Side-chain replacements in a minibinder against a Porphyromonadaceae FHA domain protein

Target, the FHA domain protein: MKKIFCPKCDTAIPLTRERIEELRAEGGDRLSLICPSCTHQLNLRLRQPSGKGEKKAPRQPVGHLVVVENVFGYKQLFPLYLGLNGIGRRNKDTQTDIPIITSDPSMDRHHAIIKVTEGRTGKLRFALADDDSRVGTFIAGELLQPREWRYLQAGDVLTLGATSVIFSDEPLSEDLSIEES

Starting binder, 93 residues: GYRREIYQFGNWFFLAYTYDSGTQITVLVRLEQLSPREYRVVISVLRQDPGEEDPPLMEKIVFTLRPPRPPRNLREVLDELMDLVERLVREVV

Predicted complex (target, then binder):
Amino acid sequence: MKKIFCPKCDTAIPLTRERIEELRAEGGDRLSLICPSCTHQLNLRLRQPSGKGEKKAPRQPVGHLVVVENVFGYKQLFPLYLGLNGIGRRNKDTQTDIPIITSDPSMDRHHAIIKVTEGRTGKLRFALADDDSRVGTFIAGELLQPREWRYLQAGDVLTLGATSVIFSDEPLSEDLSIEES
Amino acid sequence: GYRREIYQFGNWFFLAYTYDSGTQITVLVRLEQLSPREYRVVISVLRQDPGEEDPPLMEKIVFTLRPPRPPRNLREVLDELMDLVERLVREVV
């Protein structure tokens, strides 16, 4: 069973392997469906098998972030990986792991960090810290203290500048991509 | 002259003052309700001149506001702060 996340409300939408294989067998590469939560129509495209140009060291995503659409930027999805994930406003010289495309002037180029570690039981833990930002980093409306690391729970809302970001501990699907209109 | 735009994002407000020169003053007013009549207020003021990519933080103030009457919504709390906000903008323009 594959899961696709609605681009409007981030509801997990199960999609069976049988449905995907039926589409492939018919030679199609597109599927439309309706989000059961917010009724948004999703247009999906099957990804082709990897070809020339793919390189090694394939890091596996272990979670993702959803950047909420606002007047400064569009909805964006970013994978999270084990280790440090630096978050900030993208510009042409930015070298951040998660470079958010936004005109939000209050988001720093290096604003926040999510650290993903593997515990003794093999379970992953996600922690958030502010990266010495101008306006601070908030989780659930609460300002992080300097040098504070705070554990994240799925669905937590982070605030970087004027931009909201939602944390999910479910990795993004690699078999399907959502076409944006 | 200038134009002022106000946007609300949940428990905070983004105010943009755009001047004819191209300078933009951005004020973020974050309101955290502590009780029915008590709010922690964080105001941050940024000034962006044309061509700047990382506008400096010009002012940041943190304080507790107790409105004289229980506000009906967060916009009423912002309204209590507008004289202060406008003064801060004038100081950095």

The site is formed mostly by target loops. It offers nonpolar surface at Val71, Phe72, Pro105, Phe138 and Ala162, small polar side chains at Ser106 and Thr159, and positive charge at Arg89, Arg109 and Arg134. The starting binder meets it with a face of β-strands and a loop that includes residues 53 to 57.

All structures and effects on binding described here are computed, not measured, and rest on a prediction model's assessment of the interface. Each step makes one replacement in the baseline, the best design so far, and is judged against it.

Step 1. L46E replaces binder Leu46, which rests against target Ser106 from strand 4. The result is a predicted loss, and leucine stays. The model cannot place the variant with confidence, so its contacts are unknown. A carboxylate may be costly to bury where a hydrocarbon side chain sat.

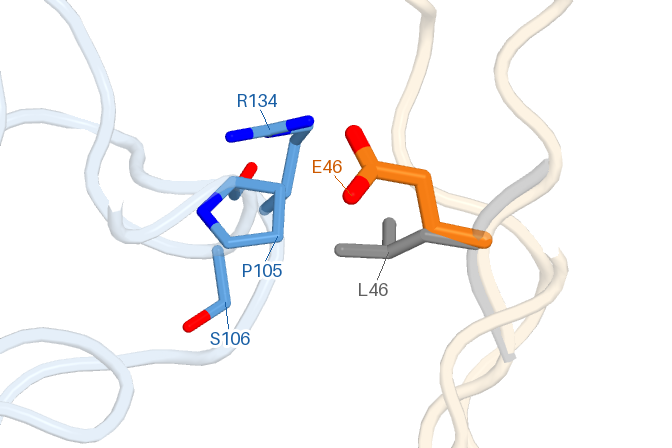
L46E laid onto the earlier design's pose, with the old side chain gray, the new one orange, and target Pro105, Ser106 and Arg134 blue. Only one of the repeated predictions is pictured each time, with dashes for its possible hydrogen bonds; a bond that most other predictions lack is treated as absent in the text.

Step 2. L46W puts tryptophan in place of the same leucine beside target Ser106. This variant is far less likely to bind, by the model, and is set aside. No reliable arrangement of the complex emerges; the indole is plausibly too large for the space.

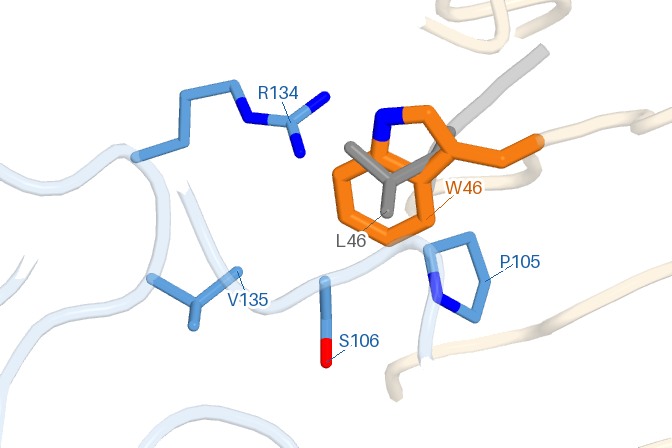
L46W with target Pro105, Ser106, Arg134 and Val135.

Step 3. L28T changes binder Leu28 in strand 3, which touches target Ser106, Gly161 and Ala162. The replacement is predicted to impair binding severely and is not kept. Its placement on the target is uncertain. Threonine is shorter and more polar, and probably covers this patch of small residues poorly.

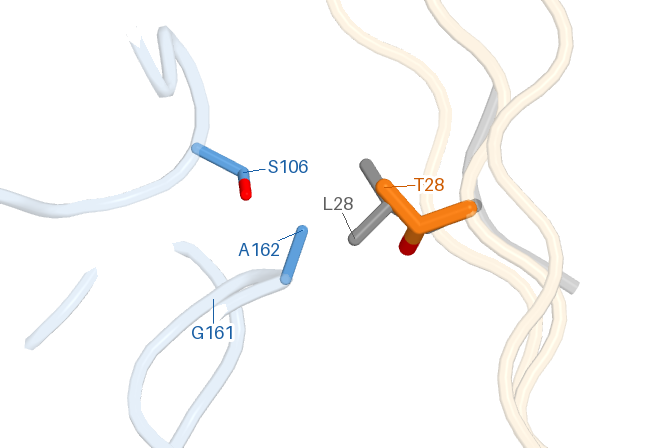
L28T with target Ser106, Gly161 and Ala162.

Step 4. L46F exchanges binder Leu46, the neighbour of target Ser106, for phenylalanine. The predicted effect is negative, leaving the starting design as the baseline. Again the model settles on no dependable complex. The replacements at this position together suggest a preference for a medium-sized aliphatic side chain.

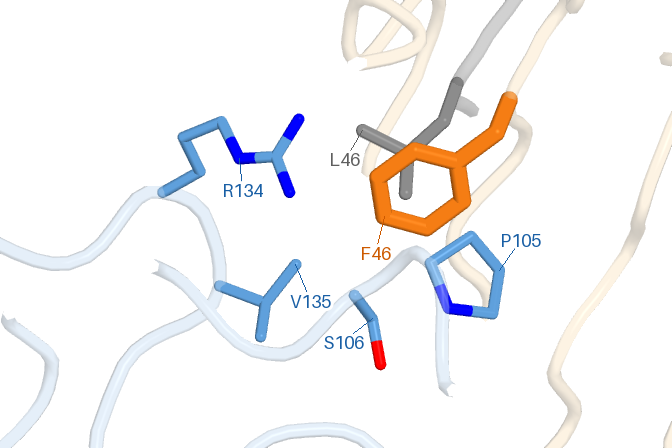
L46F beside target Pro105, Ser106, Arg134 and Val135.

Step 5. T26F replaces binder Thr26, which lies against target Pro105 from strand 3. This is a predicted gain, and the variant becomes the baseline. Phe26 touches the same proline, while binder Leu28 loses contact with target Ala162. Aromatic faces stack well on proline rings, which may account for the improvement.

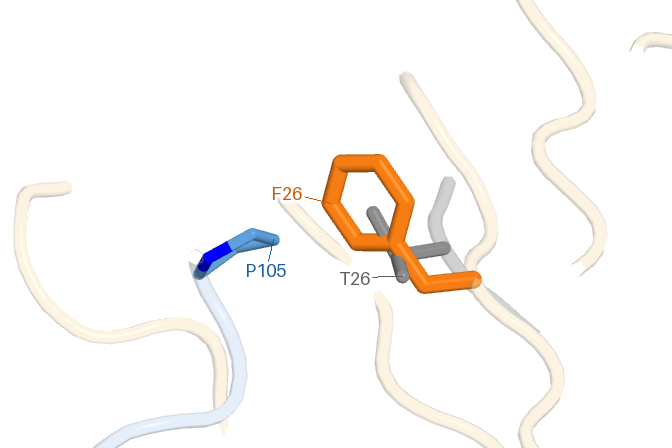
T26F with target Pro105.

Step 6. F26V swaps the new phenylalanine over target Pro105 for valine. A large predicted loss follows, so Phe26 is retained. Val26 hardly reaches the proline, and binder Asp54 now sits near the similarly charged target Asp108. A short, branched side chain apparently cannot substitute for the ring, even though it is nonpolar.

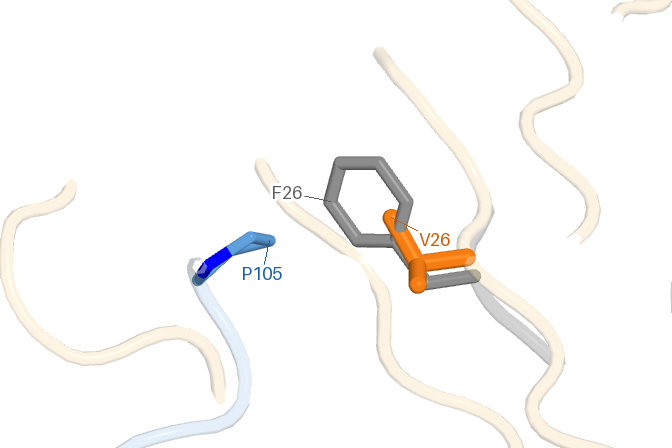
F26V with target Pro105.

Step 7. L57K alters the binder loop, where Leu57 leans on target Arg134. By the model, the variant is much less likely to bind, and it is dropped. There is no trustworthy structure from which to read contacts. Lysine would bring positive charge next to the arginine, so repulsion and poorer nonpolar packing are likely causes.

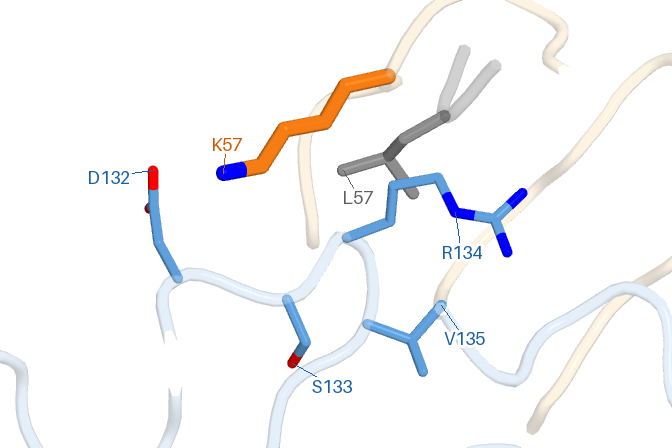
L57K laid onto the earlier design's pose, with target Asp132, Ser133, Arg134 and Val135.

Step 8. K60W replaces binder Lys60 in strand 5, which only grazes target Val135 and Leu143. Predicted binding is essentially unchanged, and the baseline keeps lysine. Trp60 does settle against Leu143, but this added contact seems to contribute little, perhaps because it is peripheral.

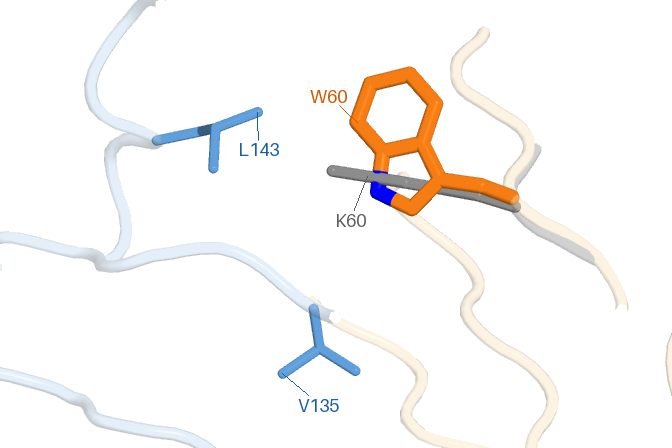
K60W with target Val135 and Leu143.

Step 9. F26W enlarges the binder ring that covers target Pro105. It is predicted to impair binding, and phenylalanine remains. Trp26 touches target Phe72 as well as Pro105, but binder Ser44 and Leu46 come away from target Val135. The larger ring may gain its reach at the expense of the neighbouring strand's fit.

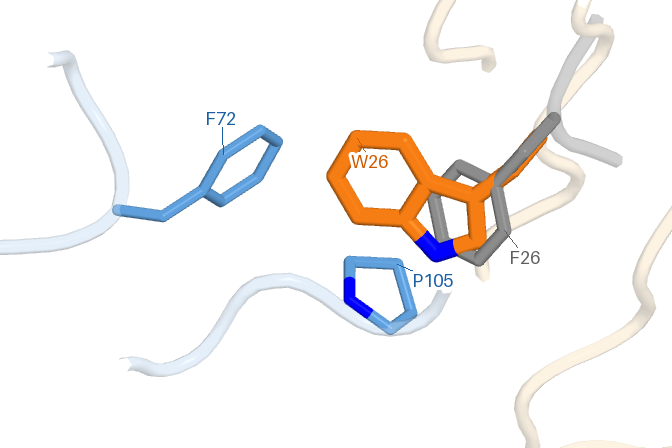
F26W with target Phe72 and Pro105.

Step 10. P55Y replaces Pro55 of the binder loop, which contacts target Pro105 and forms a backbone hydrogen bond to target Arg134. The predicted effect is strongly negative, and proline is kept. Tyr55 preserves those interactions and also reaches target Arg89. However, binder Phe14 leaves target Ala162, and binder Ser44 and Leu46 leave target Val135, suggesting that a bulkier, less constrained loop unseats the strands.

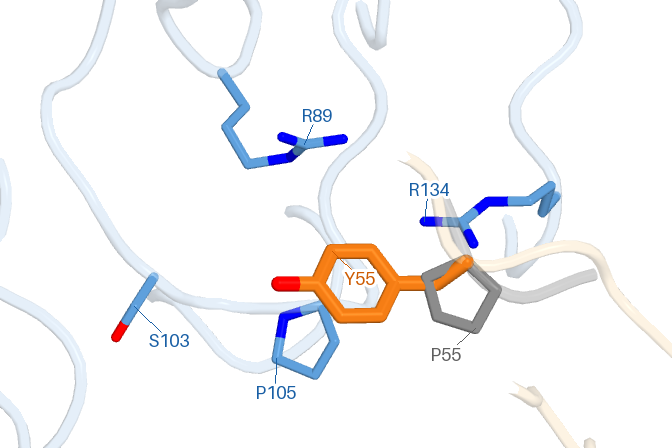
P55Y with target Arg89, Ser103, Pro105 and Arg134.

Step 11. L28H introduces histidine at binder Leu28, which in this baseline touches target Ser106 and Gly161. The model rates the variant less likely to bind, and it is not carried forward. His28 keeps these contacts, hydrogen-bonds to Ser106 and reaches target Val135, so the contacts alone do not explain the loss. Burying a polar ring may cost more than the hydrogen bond returns.

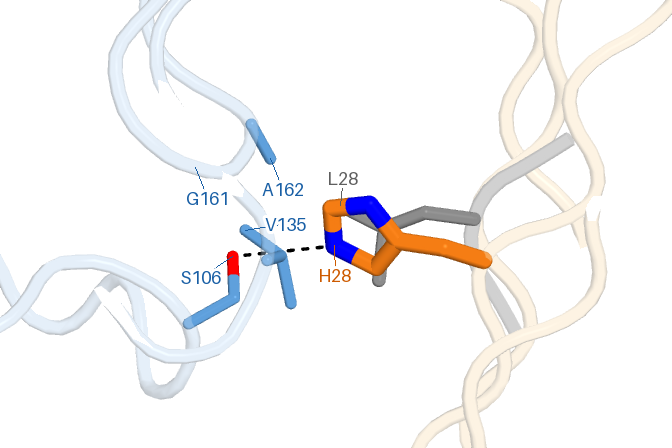
L28H with target Ser106, Val135, Gly161 and Ala162.

Step 12. P55W places tryptophan at binder Pro55, the loop residue engaging target Pro105 and Arg134. The predicted loss is large, and the baseline stands. Trp55 maintains the local interactions, but binder Ser44 and Leu46 part from target Val135, and binder Glu53 loses its backbone hydrogen bond to target Arg89. As with tyrosine, the likely problem is giving up proline's compact, rigid shape.

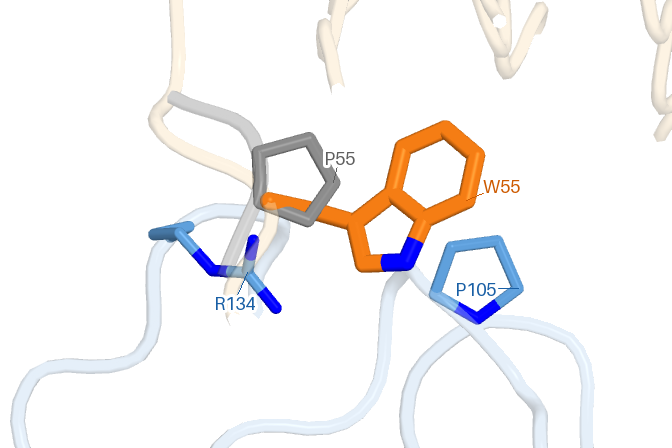
P55W with target Pro105 and Arg134.

Step 13. W12V shrinks binder Trp12 in strand 2, currently in contact with target Thr159 and Ala162. The replacement is predicted to improve binding and joins T26F in the baseline. Val12 only brushes Thr159, yet binder Phe9 gains contact with target Val71 and Ala162, and binder Leu28 regains Ala162. The backbone hydrogen bond between binder Glu53 and target Arg89 is lost. Removing the indole probably lets nearby side chains sit closer to the target.

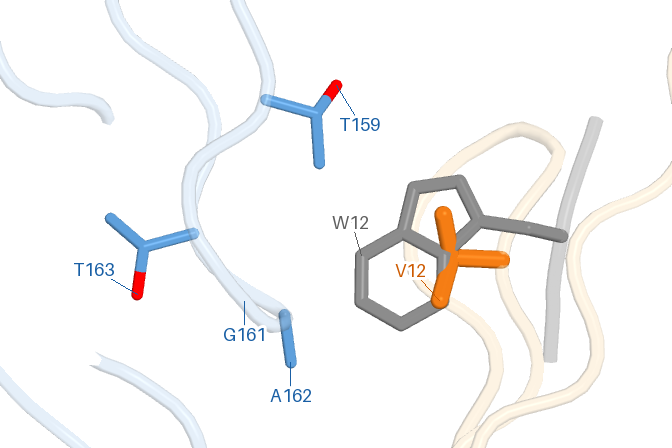
W12V with target Thr159, Gly161, Ala162 and Thr163.

Step 14. D54Y replaces Asp54 of the binder loop, which forms salt bridges with target Arg89 and Arg109. The outcome is a predicted loss, so aspartate stays. Tyr54 lies against these arginines without pairing with their charges, and the salt bridge from binder Glu53 to Arg109 also disappears. This basic patch appears to favor negative charge over aromatic surface.

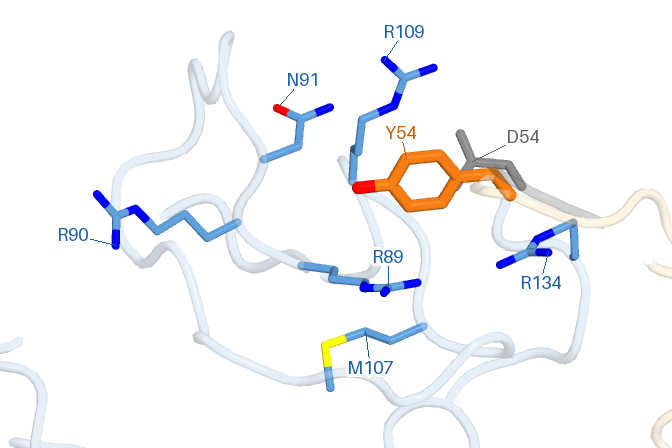
D54Y with target Arg89, Arg90, Asn91, Met107, Arg109 and Arg134.

Step 15. F14I changes binder Phe14 in strand 2, which sits among target Phe72, Pro105 and Ala162. Binding is predicted to be greatly impaired, and the variant is discarded. Ile14 holds Phe72 and Ala162 but misses Pro105. Binder Glu32 and Leu46 lose target Glu142 and Val135, respectively, although binder Glu53 recovers its backbone hydrogen bond to target Arg89. Isoleucine presumably cannot span the surface that the ring covers.

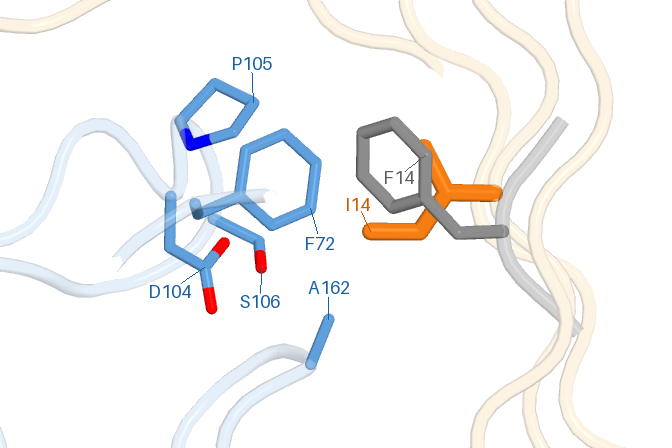
F14I with target Phe72, Asp104, Pro105, Ser106 and Ala162.

Step 16. R30E reverses the charge of binder Arg30 in strand 3, which contacts target Phe138 and Thr159 and hydrogen-bonds to the latter. The predicted effect is about neutral, and the baseline is unchanged. Glu30 touches only Phe138. Arginine's interactions with Thr159 therefore seem to bring little net benefit.

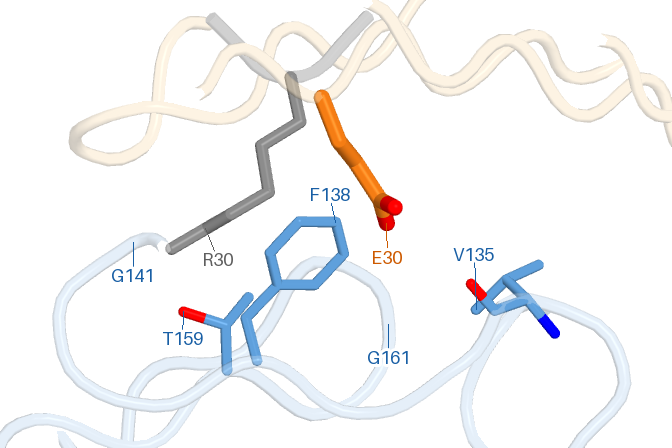
R30E with target Val135, Phe138, Gly141, Thr159 and Gly161.

Step 17. F14L substitutes leucine for the binder ring lying against target Phe72, Pro105 and Ala162. The variant is less likely to bind, by the model, and Phe14 is retained. Leu14 keeps the same partners and binder Glu53 regains its backbone hydrogen bond to target Arg89, but binder Val42 loses target Phe138. Reaching Pro105 may be why leucine costs less than isoleucine, while a flat ring probably fits better than either.

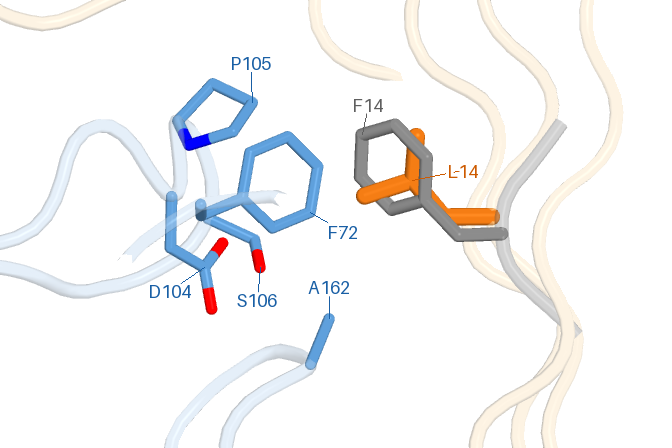
F14L beside target Phe72, Asp104, Pro105, Ser106 and Ala162.

Step 18. R30N puts asparagine in place of binder Arg30, the partner of target Phe138 and Thr159. This gives a large predicted gain and a new baseline. Asn30 touches only Phe138, just as glutamate does, so the contacts do not explain the difference. A short, neutral side chain may be easier to accommodate here than a longer one of either charge.

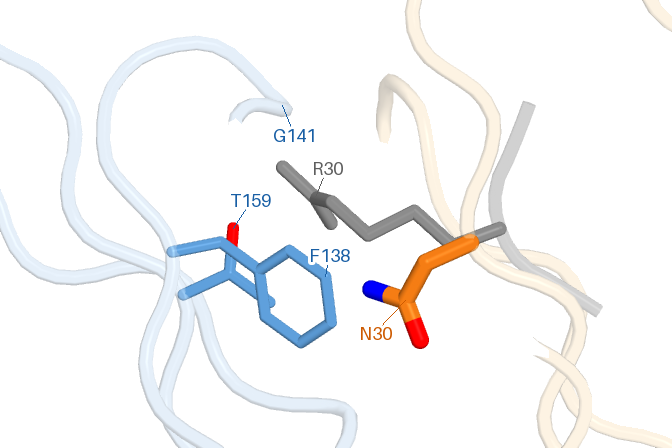
R30N with target Phe138, Gly141 and Thr159.

The best design overall carries W12V, T26F and R30N. Its interface is modelled with confidence, and it is predicted to be far more likely to bind than the starting design.

Final binder: GYRREIYQFGNVFFLAYTYDSGTQIFVLVNLEQLSPREYRVVISVLRQDPGEEDPPLMEKIVFTLRPPRPPRNLREVLDELMDLVERLVREVV

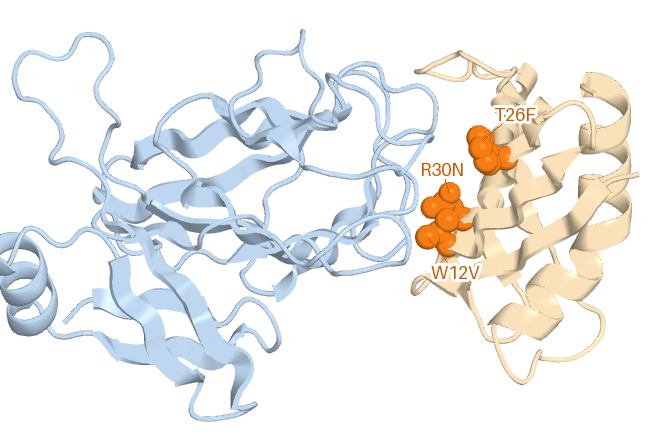
The whole final complex, with the target pale blue, the binder pale orange and the side chains that differ from the start as orange spheres.

Against this target, the predictions favor a strand face with closely sized nonpolar side chains. Phenylalanine is preferred at binder positions 14 and 26, around target Pro105, and leucine at 28 and 46, around target Ser106. Aliphatic replacements at 14 and 26, tryptophan at 26, polar residues at 28, and acidic or aromatic residues at 46 are all disfavored. Binder Tyr7 and Phe9 cover the target loop around Val71, although neither is varied here.

In the binder loop, the predictions favor an acidic residue at 54 facing target Arg89 and Arg109, proline at 55, and leucine at 57 against target Arg134. Large aromatics at 54 or 55 and lysine at 57 are best avoided.

Near target Phe138 and Thr159, the model prefers smaller binder residues, with valine at 12 and neutral asparagine at 30. An added contact or hydrogen bond does not by itself bring a predicted gain, and extra bulk is disfavored where it draws the rest of the binder away from the target.